Engineer: The target is ribosome-binding factor A from Blattabacterium cuenoti.

Target sequence: MNVLKKKKLLSILYIEMSQILNEDMRNNYCIQNLKNVIVTLIKIDMSSDINSMKIYIKIYPIFDKKIENFIVLRSNIYRKLLSKNLRYYVKKIPKLYFHVFNN

Starting binder: FFEILYSLLMRFPPRQGKRYARALKRVAQQRLREIKASGDGDDDEVAMQLEEFIAFLSMVEAEFEEEAAEEDDDDDDDDDFFARRRRRRRQ

Modelled complex:
């Protein structure tokens, strides 16, 4: 994958994954106070073989471990949702590993 | 938190950074509208925090918009390169 294509892919990932995660939190997270949080992507690390992708997240305004568990358990759903936009850039969608920072 | 997010957003090219800031802002705005419409209104602290986030993102959007406009304006303002940009103001 060339440098320009990788740069466009990362830009798409930040925007599209943010939308997916925040919509999923809005619609499917059962704890009333925590559905008012905003999921923000702060870093994306793609493995050198492009088989996996580490996505680093901070939660505004308040971190709760339950949010991390919710997102991690649903990673395959997010991978499928991303595939619609990533098919033009990659043949295989990487596995997604989410890390939520407490701050 | 805002410092980390600001650093990230400033790494993007201006158009992509503006788009990401706008995407986050729209999420926060929808959350704020839902809180106000629900009538649970005693979530005032959450509403204040969302308003702070929205204001931060609006500031970032304005910085990216100003930076993009300066690039276009520099082409116009440098000298007589009016052939490159003929309609800067509305009619």
């Amino acid at each position: 994958m060339n440098v320009l294509k990788k740069k466009k892919l990362l830009s798409i990932l930040y925007i599209e994954m943010s939308q997916i995660l925040n919509e999923d939190m809005r619609n499917n997270y059962c704890i009333q106070n925590l559905k008012n949080v905003i999921v923000t992507l702060i870093k994306i690390d793609m493995s050198s073989d492009i088989n996996s992708m580490k996505i680093y997240i901070k939660i505004y305004p308040i971190f709760d471990k339950k949010i991390e568990n919710f997102i991690v358990l649903r990673s395959n759903i997010y991978r499928k949702l991303l595939s619609k936009n990533l098919r033009y850039y990659v043949k295989k969608i990487p596995k997604l590993y989410f890390h939520v920072f407490n701050n | 938190f805002f410092e980390i997010l600001y650093s990230l957003l400033m790494r993007f090219p201006p158009r992509q950074g503006k788009r990401y800031a706008r995407a986050l802002k729209r999420v926060a705005q929808q959350r704020l509208r839902e809180i106000k419409a629900s009538g649970d209104g005693d979530d005032d602290e959450v509403a204040m925090q969302l308003e702070e986030f929205i204001a931060f993102l609006s500031m970032v959007e304005a910085e990216f918009e100003e930076e993009a406009a300066e690039e276009d304006d520099d082409d116009d303002d440098d000298d007589d390169f009016f052939a490159r940009r003929r309609r800067r103001r509305r009619q």

Analyst: All structures and binding outcomes here are computed, not measured.

Engineer: Would a binder with L8A+E34D+F81Y be predicted to bind less well than the starting design?

Analyst: No, better, so it becomes the best design so far. Unlike F81, Y81 in helix 4 engages the target, touching its I12 and Y89 and hydrogen-bonding to its E16. A8 keeps target I42 but loses Y14, while D34 preserves the salt bridge to target R26. The tyrosine may add an anchor, but the pose shifts and no mutation is isolated.

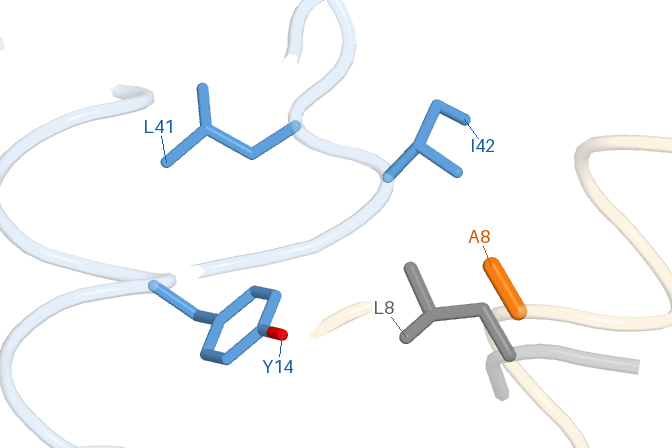
L8A, old side chain gray and new orange, with target Y14, L41 and I42 in blue. Dashes in these pictures mark polar contacts in a single prediction; only those that persist from model to model count as bonds in the text.

Engineer: Is I4E+F12L+D74E predicted to bind more tightly than that design?

Analyst: No, binding is essentially unchanged, and the candidate is set aside. In helix 1, E4 trades contact with target I42 for a salt bridge to K58, possibly an even exchange. L12 still meets target Y14, and position 74 makes no steady contact.

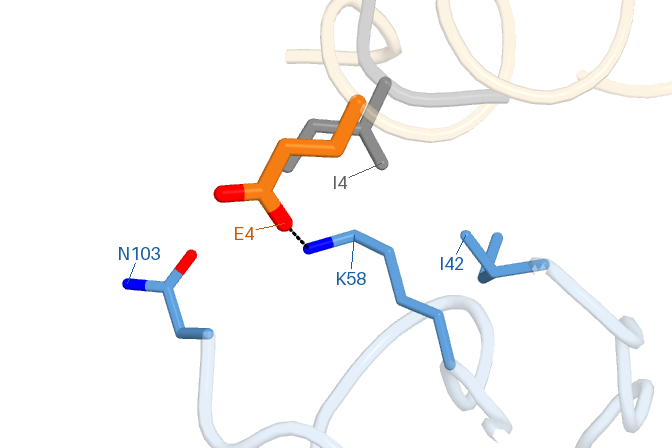
I4E with target I42, K58 and N103.

Engineer: Does R31L+Q49L+F82H improve predicted binding, or is it a liability?

Analyst: It's a severe liability, leaving no reliable pose. Previously, R31 hydrogen-bonds to the target backbone at N22 and V37, Q49 makes a backbone hydrogen bond with target Y60, and F82 covers target I12 and I15. Losing any of these could matter.

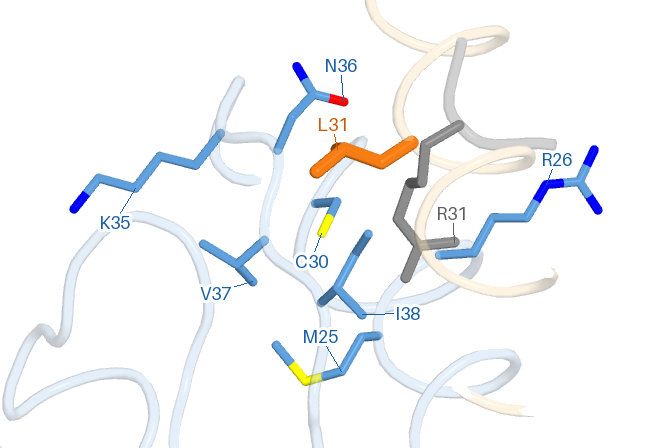
R31L overlaid on the earlier pose, with target R26, N36 and V37.

Engineer: Is modelled binding stronger or weaker with F12Y+R19S+Q30E?

Analyst: Weaker. Y12 keeps target Y14, but the short S19 only grazes target I15. E30 in helix 2 gains a salt bridge to target R26 yet sits near target E23, where repulsion may offset the gain.

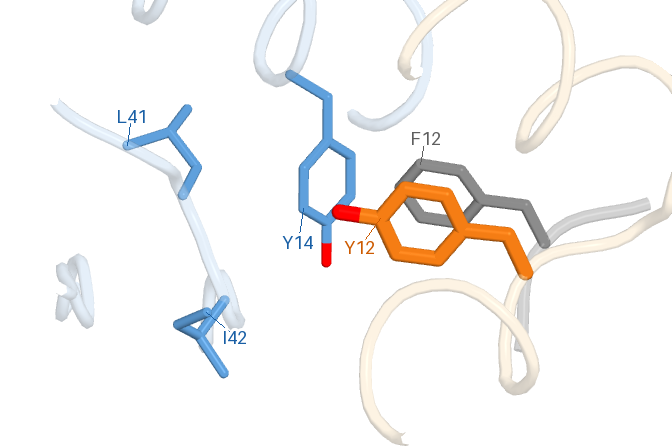
F12Y with target Y14, L41 and I42.

Engineer: Is A23V+R31D+D78E favourable or unfavourable for predicted binding?

Analyst: Strongly unfavourable, and the binder cannot be placed with confidence. A23 and D78 only brush the target beforehand, so suspicion falls on R31D: aspartate lacks arginine's reach and its hydrogen-bond donors.

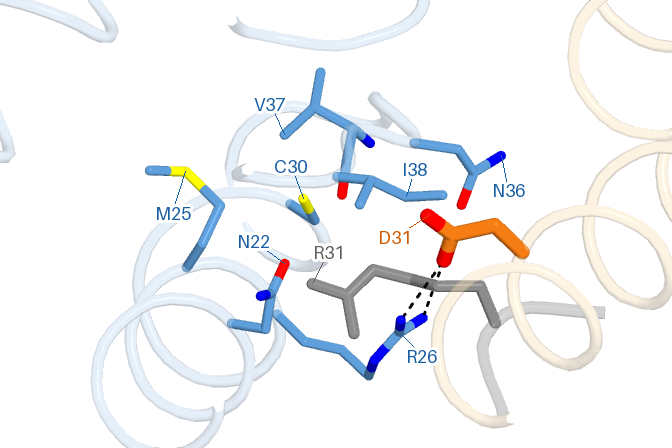
R31D with target N22, R26 and V37.

Engineer: Would Y20I+A28M+Q49L be expected to bind less well than the best design so far?

Analyst: Yes, far less well. In helix 2, I20 still touches target Y14 and I15 but, lacking a hydroxyl, loses the hydrogen bonds to target S18 and the L41 backbone. L49 loses target Y60, while M28 rests against target I38. The pose shifts and the binder's N-terminal region sheds contacts, suggesting those hydrogen bonds help position it.

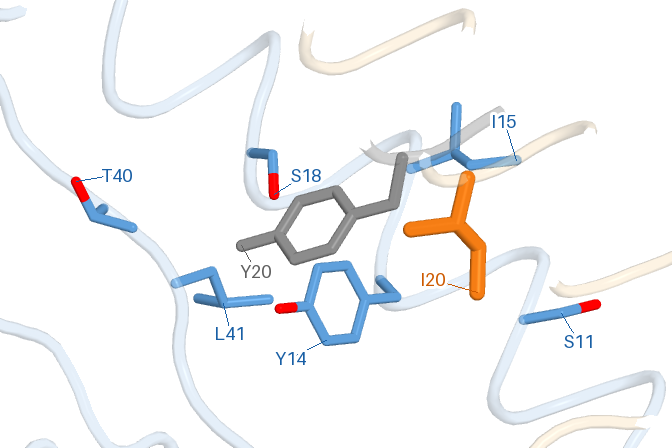
Y20I with target Y14, I15, S18 and L41.

Engineer: Does L50Y+F53Y+D77P bind more tightly in the predictions?

Analyst: No, about the same, so it isn't kept. Both helix 3 tyrosines retain target I38 and add hydrogen bonds, Y50 to target N36 and V37, Y53 to target T40. P77 has no steady contact. The new bonds may only repay the cost of taking hydroxyls out of water.

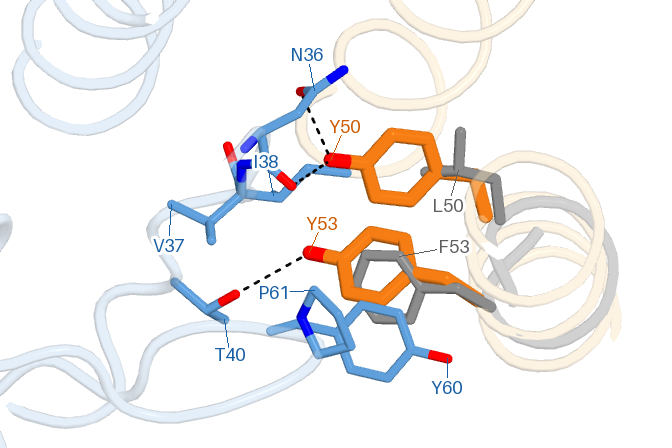
L50Y+F53Y with target N36, V37, I38 and T40.

Engineer: Does R31E+L50F lose or gain predicted affinity?

Analyst: It loses affinity. F50 extends beyond target I38 to N36, V37 and P61. E31 hydrogen-bonds to target N36 but forfeits arginine's bonds to the target backbone, which may outweigh the extra packing.

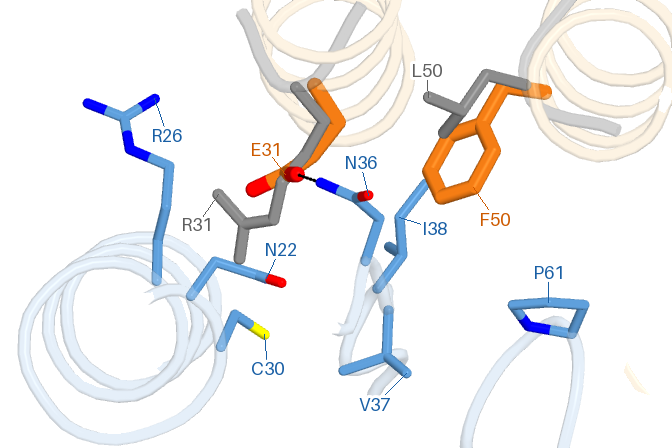
R31E+L50F with target N22, N36, V37 and I38.

Engineer: Is P13H+F53Y a predicted improvement or a liability?

Analyst: Neither; it's neutral and isn't kept. Loop residue H13 loses target K7, while Y53 again hydrogen-bonds to target T40 without evident benefit.

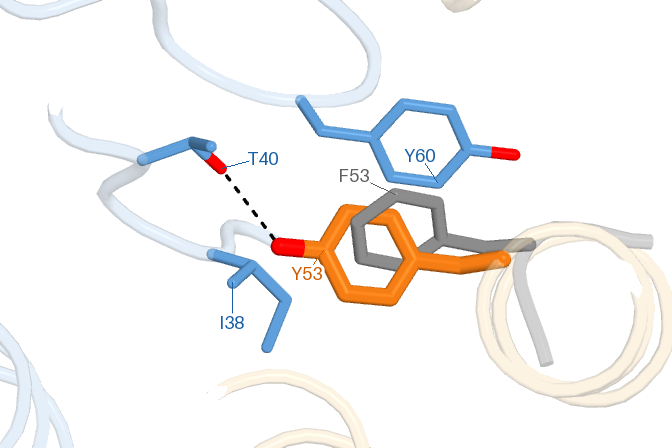
F53Y with target I38, T40 and Y60.

Engineer: Which describes computed binding for F1L+F82L, stronger or weaker?

Analyst: Stronger, making this the best design so far. L1 gives up target T40 and K58 and only skims Y60. L82 keeps target I12 but loses I15, and binder Q49 loses target Y60. These losses don't explain the improvement.

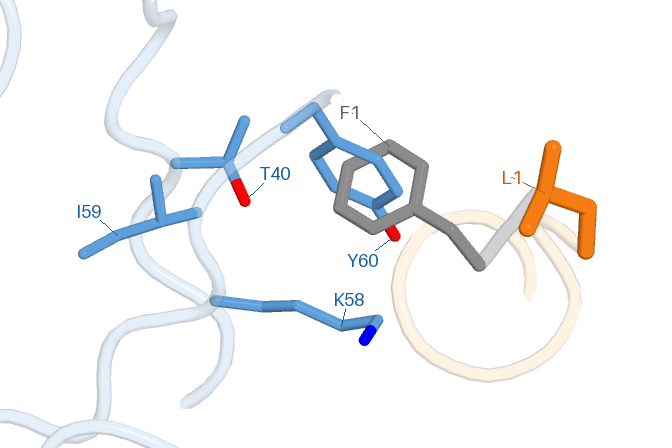
F1L with target T40, K58 and Y60.

Engineer: On that new background, is Q16H+A23V+D72G predicted to be favourable or unfavourable?

Analyst: Neither; it looks neutral and is set aside. In helix 2, H16 touches target K8 as well as S11, and V23 swaps target I15 for Q19. Position 72 still lacks steady contact. Tolerance of A23V here strengthens the earlier suspicion of R31D.

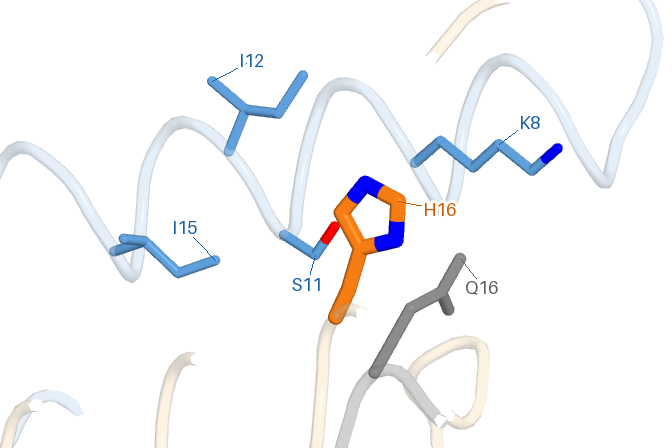
Q16H with target K8 and S11.

Engineer: Would Y20W+L82A be expected to bind less well than the best design so far?

Analyst: Yes, much less well. W20 keeps target Y14 and L41 but loses I15 and tyrosine's hydrogen bonds. A82 lets go of target I12, and the pose shifts. An aromatic ring alone may not suffice at 20, though either mutation could be responsible.

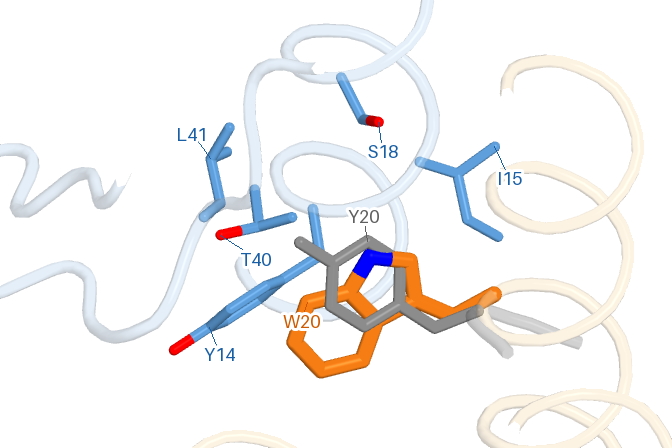
Y20W with target Y14, I15, S18 and L41.

Engineer: Does I4E+Q16R+D34P tighten predicted binding?

Analyst: No, it is far weaker. E4 pairs with target K58 but loses F101, and R16 only brushes target S11, which glutamine rests against. P34 loses the salt bridge to target R26, and binder Q30 also leaves R26. Since I4E appears in a neutral candidate, proline distorting helix 2 is a plausible cause, though R16 may contribute.

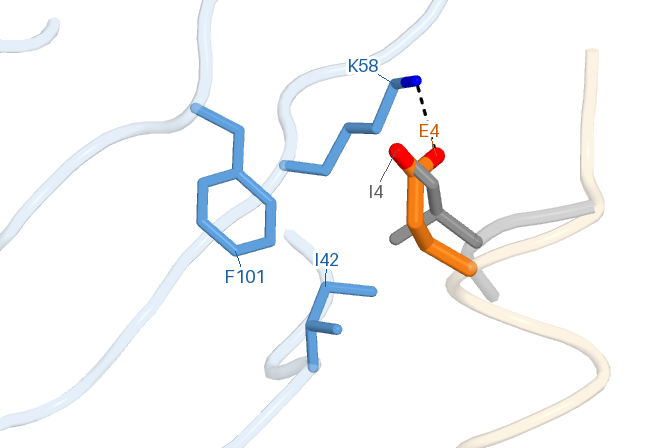
I4E with target I42, K58 and F101.

Engineer: Does modelled affinity rise or fall with L50R+F53M+Y81P?

Analyst: It falls sharply, and no dependable pose emerges. Beforehand, L50 and F53 cover target I38, F53 also meets target Y60, and Y81 holds target Y89. A charge against that hydrophobic patch, a missing ring and a proline in helix 4 could each hurt.

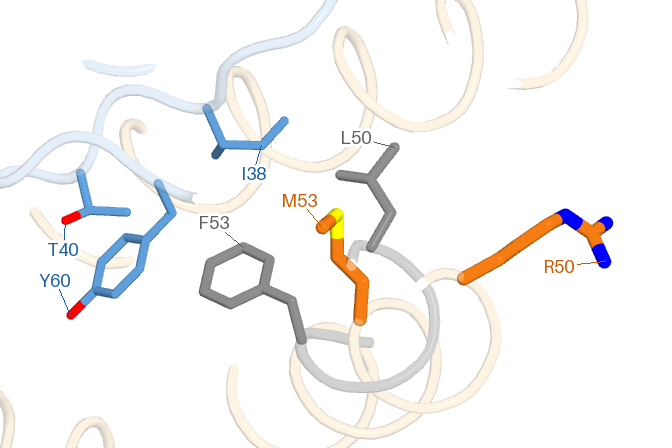
L50R+F53M overlaid on the earlier pose, with target I38, T40 and Y60.

Engineer: Does L5K+Q16R+R31E help predicted binding, or is it a liability?

Analyst: It's a major liability, leaving the binder's placement uncertain. Lysine brings charge where L5 lies against target T40, I42 and Y60, arginine replaces Q16 beside target S11, and glutamate cannot donate R31's hydrogen bonds to the target backbone at K35 and V37. Their effects can't be separated.

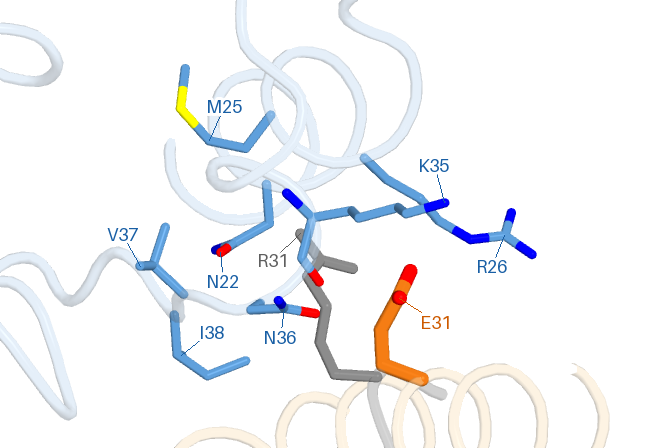
R31E overlaid on the earlier pose, with target R26, K35 and V37.

Engineer: Is expected binding stronger or weaker for F12L+L50F+R86N?

Analyst: Stronger, and these mutations are kept. The larger F50 reaches target N36 as well as I38, L12 keeps target Y14, and position 86 makes no steady contact. Broader packing may explain the gain, which comes although Y20 loses its bond to target S18. If so, R31E probably masks that benefit in R31E+L50F.

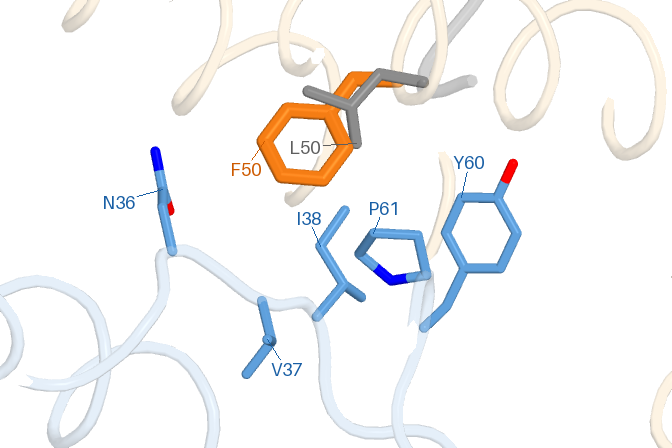
L50F with target N36, I38 and Y60.

Engineer: Which design is best overall?

Analyst: The one carrying F1L+L8A+F12L+E34D+L50F+F81Y+F82L+R86N. It is predicted to bind far better than the start, with a confidently modelled interface.

Final sequence: LFEILYSALMRLPPRQGKRYARALKRVAQQRLRDIKASGDGDDDEVAMQFEEFIAFLSMVEAEFEEEAAEEDDDDDDDDDYLARRNRRRRQ

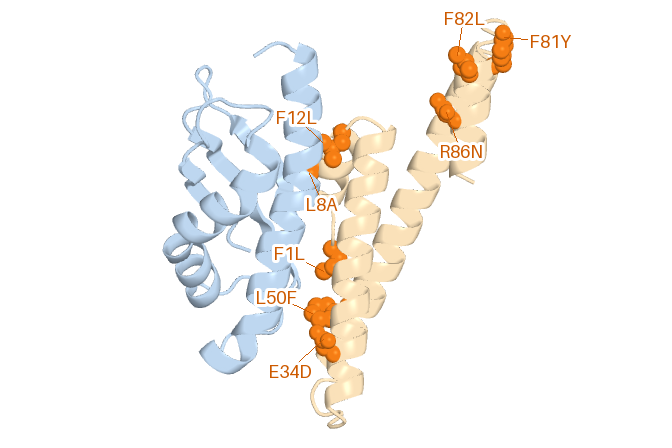
The final complex, target pale blue and binder pale orange, with mutated side chains as orange spheres.

Engineer: What does this target want from a binder?

Analyst: The predictions favour hydrophobic cover with well-placed polar anchors. Binder I4, L5 and A8 cover target I42, L12 meets target Y14, and V27, F50 and F53 cover target I38, with F53 also against Y60. On helix 2, they favour tyrosine at 20 and arginine at 31, both hydrogen-bonding to the target backbone, and an acid at 34 facing target R26.

They disfavour candidates that replace Y20 or R31, put positive charge at 5 or 50, or place proline at helical positions 34 or 81. Extra hydroxyls at 50 and 53 bring no evident gain. Because the mutations come in groups, each preference remains an inference.